The target was a DUF1330 domain-containing protein from Actinomycetes, possibly a single domain of it: MTAYAVAHLHDVDVNAEIVEYLRRIDGTLAPFGGKFIVHGGRQQVVEGPANGSVIVIEFPDYAAAQAWYASPEYQDILPLRTDNAVGVAVLADHCGGDHVATDVLPAALLGD

The starting binder was a nanobody, numbered sequentially along its chain: EVQLVESGGGLVQAGGSLRLSCVASGITDGLNTAAWYRQPPGNERDWVATIVDDNTVYADSVKGRFTVSRDNAKNTLYLQMNSLEPEDTATYYCWDVKRRIWGQGTLVTVSS

Backbone model:
Amino acid sequence: MTAYAVAHLHDVDVNAEIVEYLRRIDGTLAPFGGKFIVHGGRQQVVEGPANGSVIVIEFPDYAAAQAWYASPEYQDILPLRTDNAVGVAVLADHCGGDHVATDVLPAALLGD
Amino acid sequence: EVQLVESGGGLVQAGGSLRLSCVASGITDGLNTAAWYRQPPGNERDWVATIVDDNTVYADSVKGRFTVSRDNAKNTLYLQMNSLEPEDTATYYCWDVKRRIWGQGTLVTVSS
Repeated sequence: MTAYAVAHLHDVDVNAEIVEYLRRIDGTLAPFGGKFIVHGGRQQVVEGPANGSVIVIEFPDYAAAQAWYASPEYQDILPLRTDNAVGVAVLADHCGGDHVATDVLPAALLGD
Repeated sequence: EVQLVESGGGLVQAGGSLRLSCVASGITDGLNTAAWYRQPPGNERDWVATIVDDNTVYADSVKGRFTVSRDNAKNTLYLQMNSLEPEDTATYYCWDVKRRIWGQGTLVTVSS
């Protein structure tokens, strides 16, 4: 099942290290089938403070996303981003094709 | 000092099997996220397989033939290689993600 690396980054200091990170990251993704699906396009803040950028990378499955993050090639460039930006990054699974919003609740909250 | 030492390489006929070991010394918390890579003669290092906790993922070229496993009581990562082909000839390395270290490598040669 498809999986994602999702980041929300703010206070990005676009310097030589961030430029190097951006030049190298595609090469780290390729062996694991990772592809940017949200990066650098139009974004609108609809709630909360206006700060930062959302980035989404799609992978064939969760294990591929884990293997990418764990790879020596990605780990080598990781400090170039983490030293120069603030935010969060998570790996997350696709919820499945038949998902409804209440599926995240325990059955006790839904039933009699 | 943490060190990774691979063993189990050698010369094997096509269709044969080998089991590689990677023993970690100087660690206290196991090899929870680790990987196997290989470098064919005259080529770049290629990803083979990754284990993250209990999840395993394999490169397409080795799926169904190779199995990665781990024995944390012995601080050892294994790679079981079956149905070996001449294109599997390479120096095989283990990679510890947490500590960002490589082993020295073990040579596998698969003859026709």

All structures and binding outcomes here are predictions, with no experimental affinity data behind them.

The first variant carried lysine in place of Val57 in CDR2 and tyrosine in place of Val97 in CDR3, and it was predicted to bind less strongly than the starting design. Both mutations replaced a compact side chain with a longer one. Neither binder could be placed reliably on the target, so no contacts explained the difference, and the starting design remained the running best.

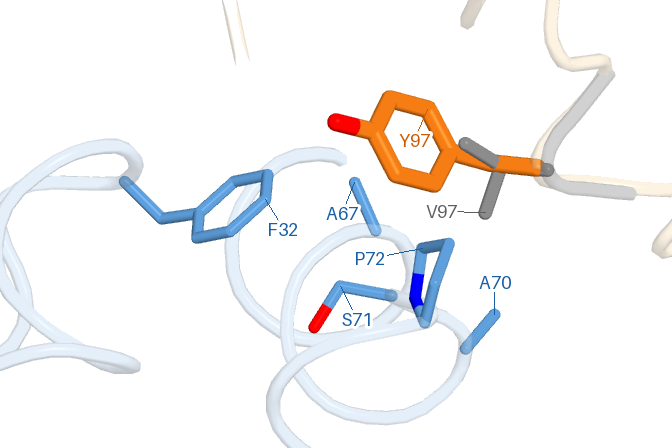
Tyrosine in place of Val97 near target Phe32, Ala70 and Pro72, with the old binder laid onto the new pose, the old side chain gray, the new one orange and the target's residues blue. These views use one predicted model apiece and draw its polar contacts as dashes; only those that persist from model to model count as bonds in the text.

With phenylalanine in place of Val52 in CDR2 and histidine in place of Trp95 in CDR3, predicted affinity fell. One position gained an aromatic ring, while the other received a smaller, more polar one. The binding geometry was still uncertain, and neither mutation could be singled out.

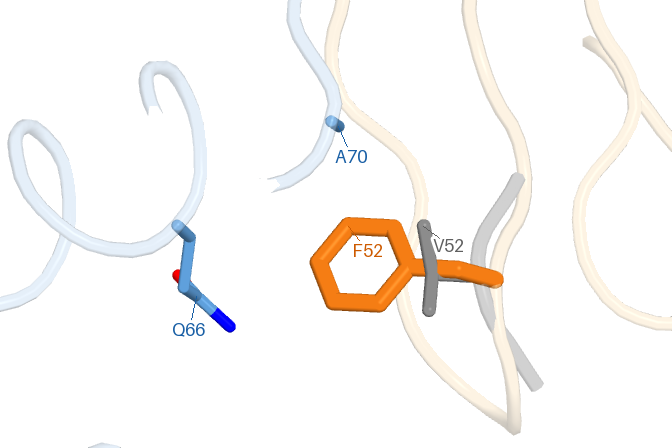
Phenylalanine in place of Val52 near target Gln66 and Ala70, with the old binder laid onto the new pose.

Isoleucine in place of Val52, together with tyrosine in place of Trp95, appeared detrimental to predicted binding. These mutations were more conservative, keeping a branched hydrocarbon and a large aromatic side chain, but again there was no dependable model of the complex to interpret.

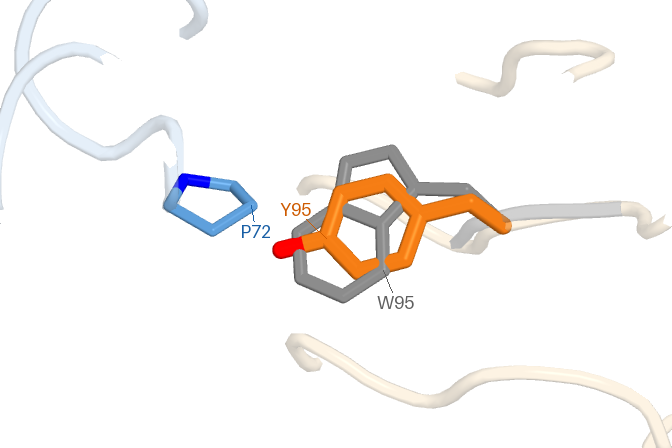
Tyrosine in place of Trp95 near target Pro72, with the old binder laid onto the new pose.

For alanine in place of Val57, the verdict was greatly improved predicted binding. The nanobody now took up a well-defined position, with its Ala57 resting against Ala63 on a target helix. Because alanine offers only a methyl group, a partner has to come close to touch it, and valine's two extra carbons may have obstructed that approach. This variant became the running best.

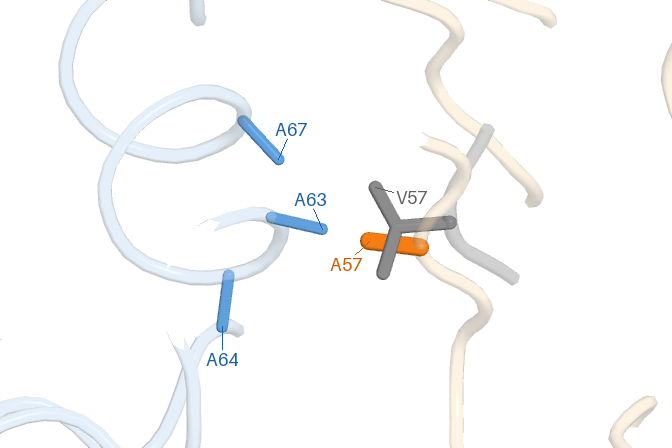
Alanine in place of Val57, with target Ala63, Ala64 and Ala67.

With leucine in place of Val52, the modelled complex seemed far more loosely bound than the running best. Valine had lain against target Gln66, whereas with leucine the binder no longer had a clear position. Leucine is also hydrophobic but reaches farther and branches differently, which suggested that shape mattered here.

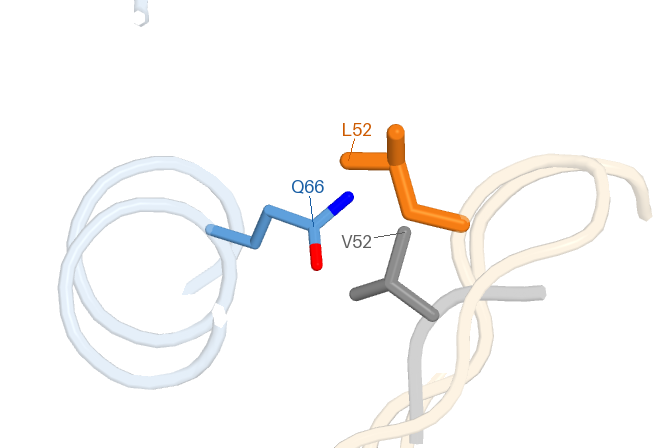
Leucine in place of Val52, with target Gln66.

Given phenylalanine in place of Thr33 in CDR1 and glycine in place of Asn55 in CDR2, the binder was expected to hold the target far less strongly. Thr33 had only grazed target Ala70, while Asn55 had both hydrogen-bonded to and leaned on target Gln66. The variant could not be placed with confidence. The new ring may have crowded the helix, or the missing amide may have loosened CDR2, but the pairing left the cause open.

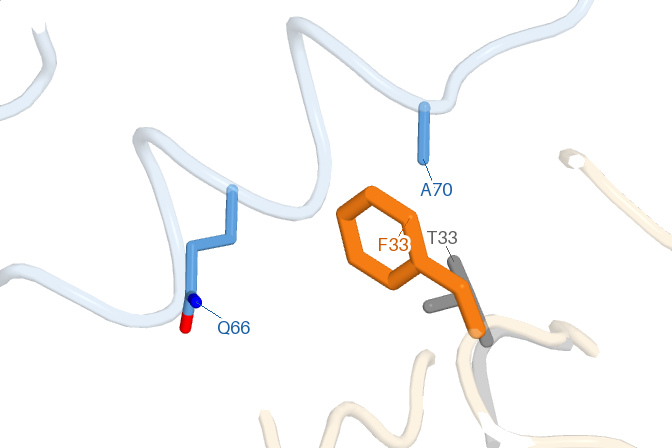
Phenylalanine in place of Thr33, with target Gln66 and Ala70.

When the binder carried isoleucine in place of Val97, its predicted affinity fell steeply. Valine had sat against target Ala70, and adding a single carbon left the whole arrangement uncertain. Isoleucine's particular shape may have fitted poorly there, though no contacts were available to show how.

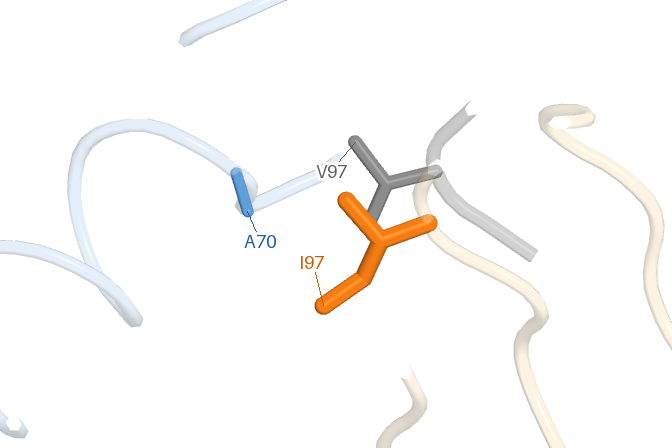
Isoleucine in place of Val97, with target Ala70.

Tyrosine in place of Thr50 in CDR2 appeared highly detrimental to predicted binding. The short threonine had nestled against target Ala67, but the tyrosine variant yielded no trustworthy complex. A helix face lined with alanines probably offered no recess for a ring that large.

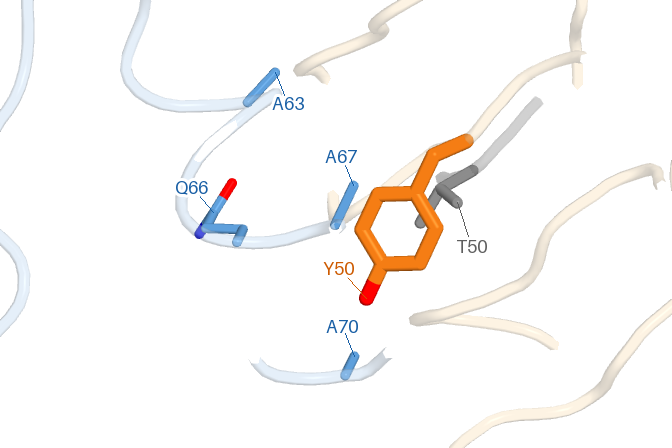
Tyrosine in place of Thr50, with target Ala63, Gln66, Ala67 and Ala70.

The result for histidine in place of Arg100 in CDR3 was poorer predicted binding. Arginine had formed a hydrogen bond with target Gln75, and histidine kept such a bond while also lying against that residue, so the contacts did not account for the decline. Histidine is shorter, stiffer and mostly uncharged, and any of those differences could have mattered.

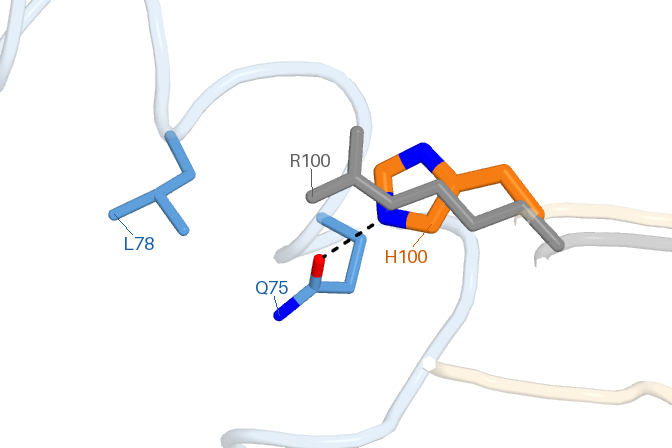
Histidine in place of Arg100, with target Gln75 and Leu78.

With isoleucine in place of Val52, this time alone, the modelled complex seemed much more loosely bound. Valine's contact with target Gln66 gave way to an unresolved binding geometry, as it had with leucine. Since isoleucine retains valine's branch point and adds just one carbon, the likeliest reading was that this position had little room to spare.

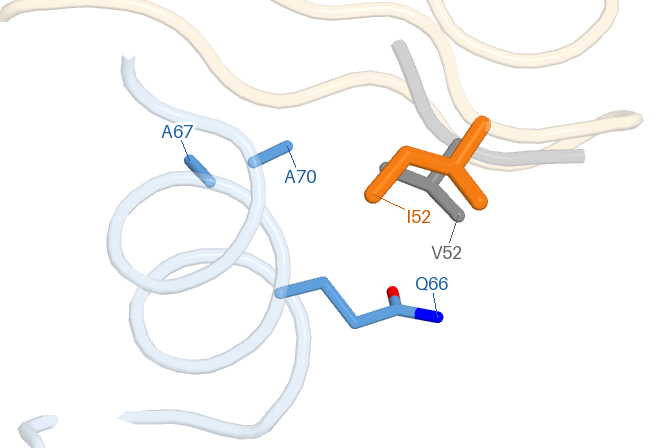
Isoleucine in place of Val52, with target Gln66, Ala67 and Ala70.

Mutated to carry valine in place of Trp95, the binder was predicted to bind far less strongly. Tryptophan had hydrogen-bonded to the backbone of target Ala70 and lain against target Pro72, just past the end of that helix. Valine has neither a side-chain donor nor a broad face for the proline ring, which plausibly explained why no reliable complex emerged.

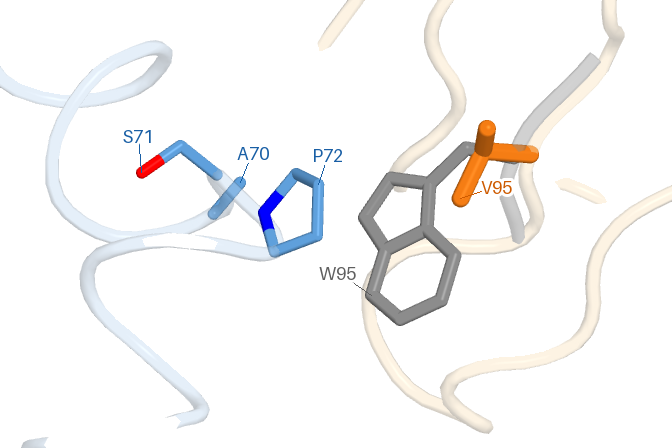
Valine in place of Trp95 near target Ala70, Ser71 and Pro72, with the variant laid onto the earlier design's pose.

Once the binder had serine in place of Asn55, its expected affinity dropped. Asparagine's hydrogen bond and close contact with target Gln66 shrank to a glancing touch. Two amides can each donate and accept hydrogen bonds, and the shorter serine seemed a less effective partner for the glutamine.

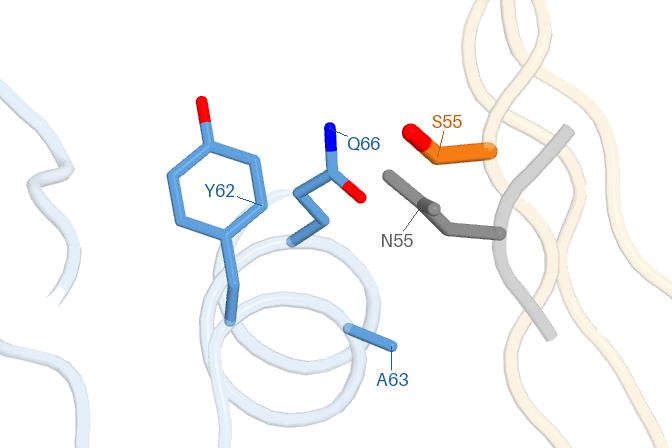
Serine in place of Asn55, with target Tyr62, Ala63 and Gln66.

Phenylalanine in place of Trp95 appeared strongly detrimental to predicted binding. A benzene ring could in principle cover target Pro72, but it could not reproduce the hydrogen bond to the backbone of target Ala70, and the binder's placement became uncertain. The position seemed to need tryptophan's combination of a wide ring system and a well-placed NH.

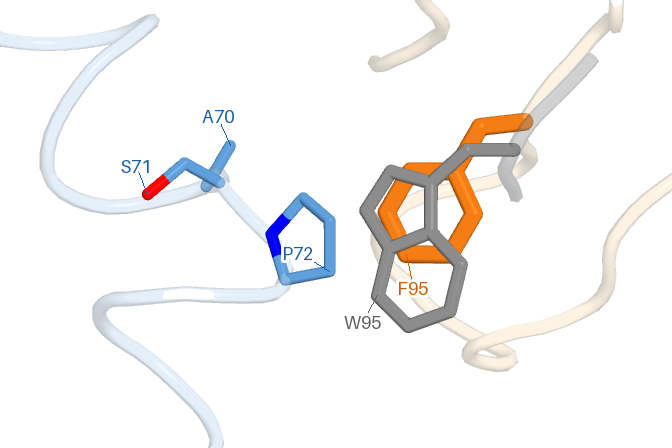
Phenylalanine in place of Trp95, with target Ala70, Ser71 and Pro72.

For isoleucine in place of Thr56 in CDR2, combined with lysine in place of Arg100, the outcome was improved predicted binding. Isoleucine only brushed target Ala63, as threonine had. Lysine kept the positive charge but exchanged arginine's hydrogen bond to target Gln75 for simple contact with it. These contacts did not explain the gain, and neither mutation could be credited alone, although that hydrogen bond was evidently dispensable. Both mutations joined Ala57 in the running best.

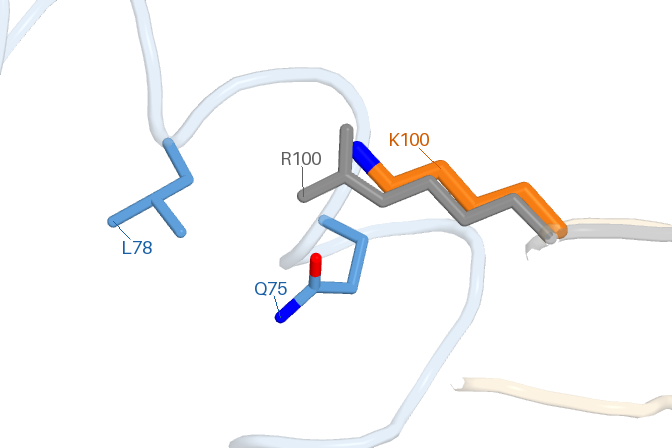
Lysine in place of Arg100, with target Gln75 and Leu78.

With serine in place of Asn55 on this new background, the modelled complex seemed more loosely bound. This time serine retained a hydrogen bond to target Gln66, so the loss of that bond could not be the whole explanation for its two results. Asparagine may have offered better geometry or better support for the CDR2 turn, but the contacts did not settle it.

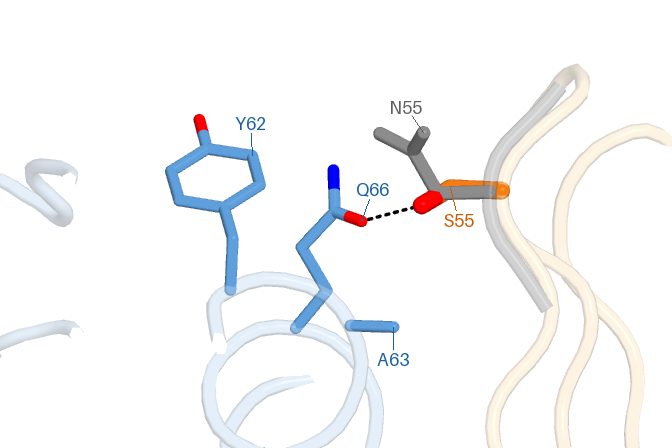
Serine in place of Asn55, with target Tyr62, Ala63 and Gln66.

Given threonine in place of Val97, the binder was predicted to bind more strongly. Threonine kept valine's contact with target Ala70, added a hydrogen bond to that residue's backbone and also reached target Gln75. It has nearly valine's shape, with a hydroxyl replacing one methyl, and carbonyls at the end of a helix often lack partners. It probably satisfied one without adding bulk, and it was carried into the running best.

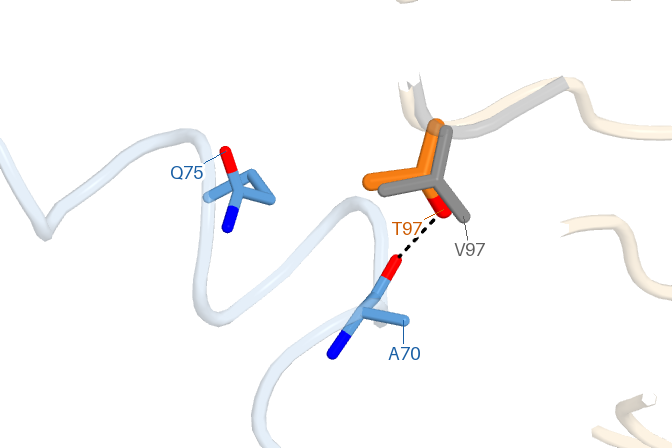
Threonine in place of Val97, with target Ala70 and Gln75.

When the binder carried leucine in place of Thr97, its computed affinity fell. Leucine still touched target Ala70 and Gln75, but the backbone hydrogen bond was gone, supporting a role for the hydroxyl. Leucine was accommodated where isoleucine had not been on an earlier background, so size alone did not seem to govern this position.

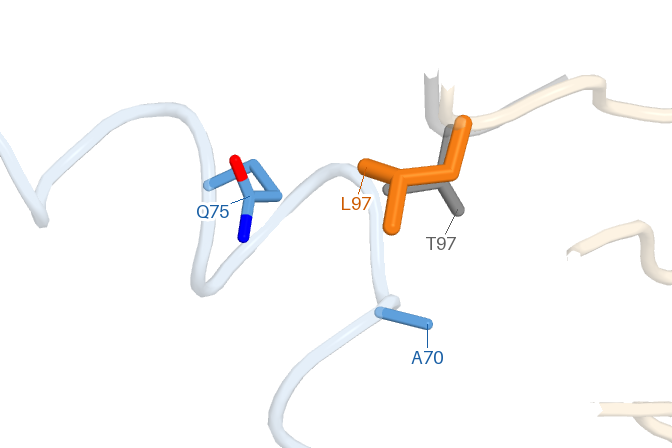
Leucine in place of Thr97, with target Ala70 and Gln75.

Tryptophan in place of Ile56 appeared detrimental to predicted binding. Like isoleucine, it made only marginal contact with target Ala63, so the large ring gained nothing visible at the interface. The contacts gave no reason for the decline.

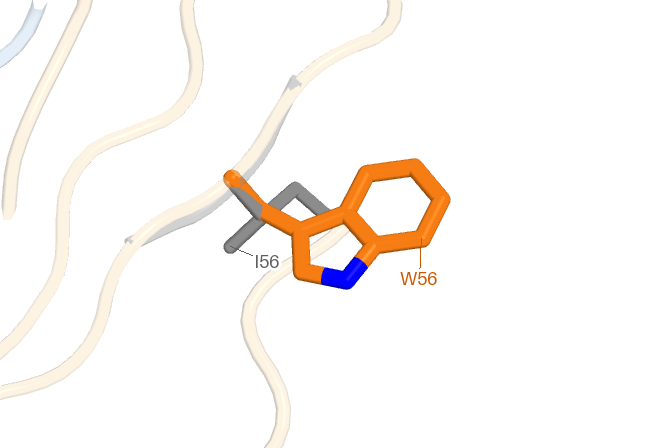
Tryptophan in place of Ile56, with no target residue close enough to be drawn.

The best design overall carried Ile56, Ala57, Thr97 and Lys100, had a confidently modelled interface and was predicted to bind far better than the starting nanobody: EVQLVESGGGLVQAGGSLRLSCVASGITDGLNTAAWYRQPPGNERDWVATIVDDNIAYADSVKGRFTVSRDNAKNTLYLQMNSLEPEDTATYYCWDTKRKIWGQGTLVTVSS

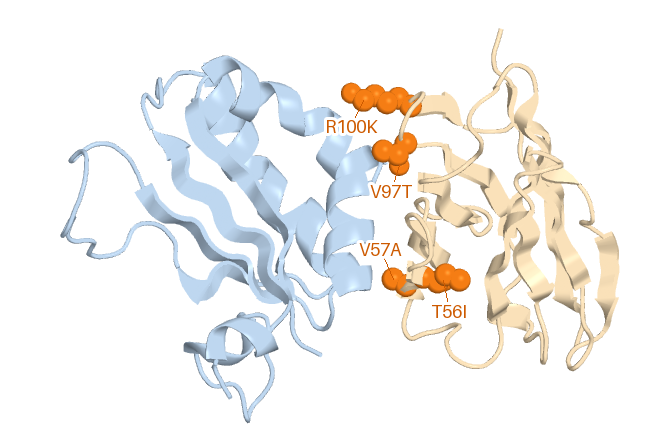
The whole final complex, with the target pale blue, the binder pale orange and the side chains that differ from the start as orange spheres.

On this largely helical site, the predictions favored compact side chains against the target's alanine-rich face. In CDR2, Ala57 met target Ala63 and brought the largest gain, Thr50 met target Ala67, and Val52 met target Gln66, with which Asn55 formed a hydrogen bond. In CDR3, the preference was for donors directed at the backbone of target Ala70, supplied by Trp95 and Thr97. Binder Trp95 also surrounded target Pro72 together with framework Tyr37 and Trp102, while framework Trp47 covered target Phe32 and Ala67; those framework residues were never varied. Lys100, beside target Gln75, and the peripheral Ile56 were favored only as a pair.

The predictions argued against added bulk at binder positions 50, 52 and 57, against shortening Asn55 and against replacing Trp95. They also disfavored purely hydrocarbon side chains at 97, histidine at 100 and tryptophan at 56. What they favored was a close fit of small residues along the helix, hydrogen bonds at its end and aromatic rings around the neighboring proline.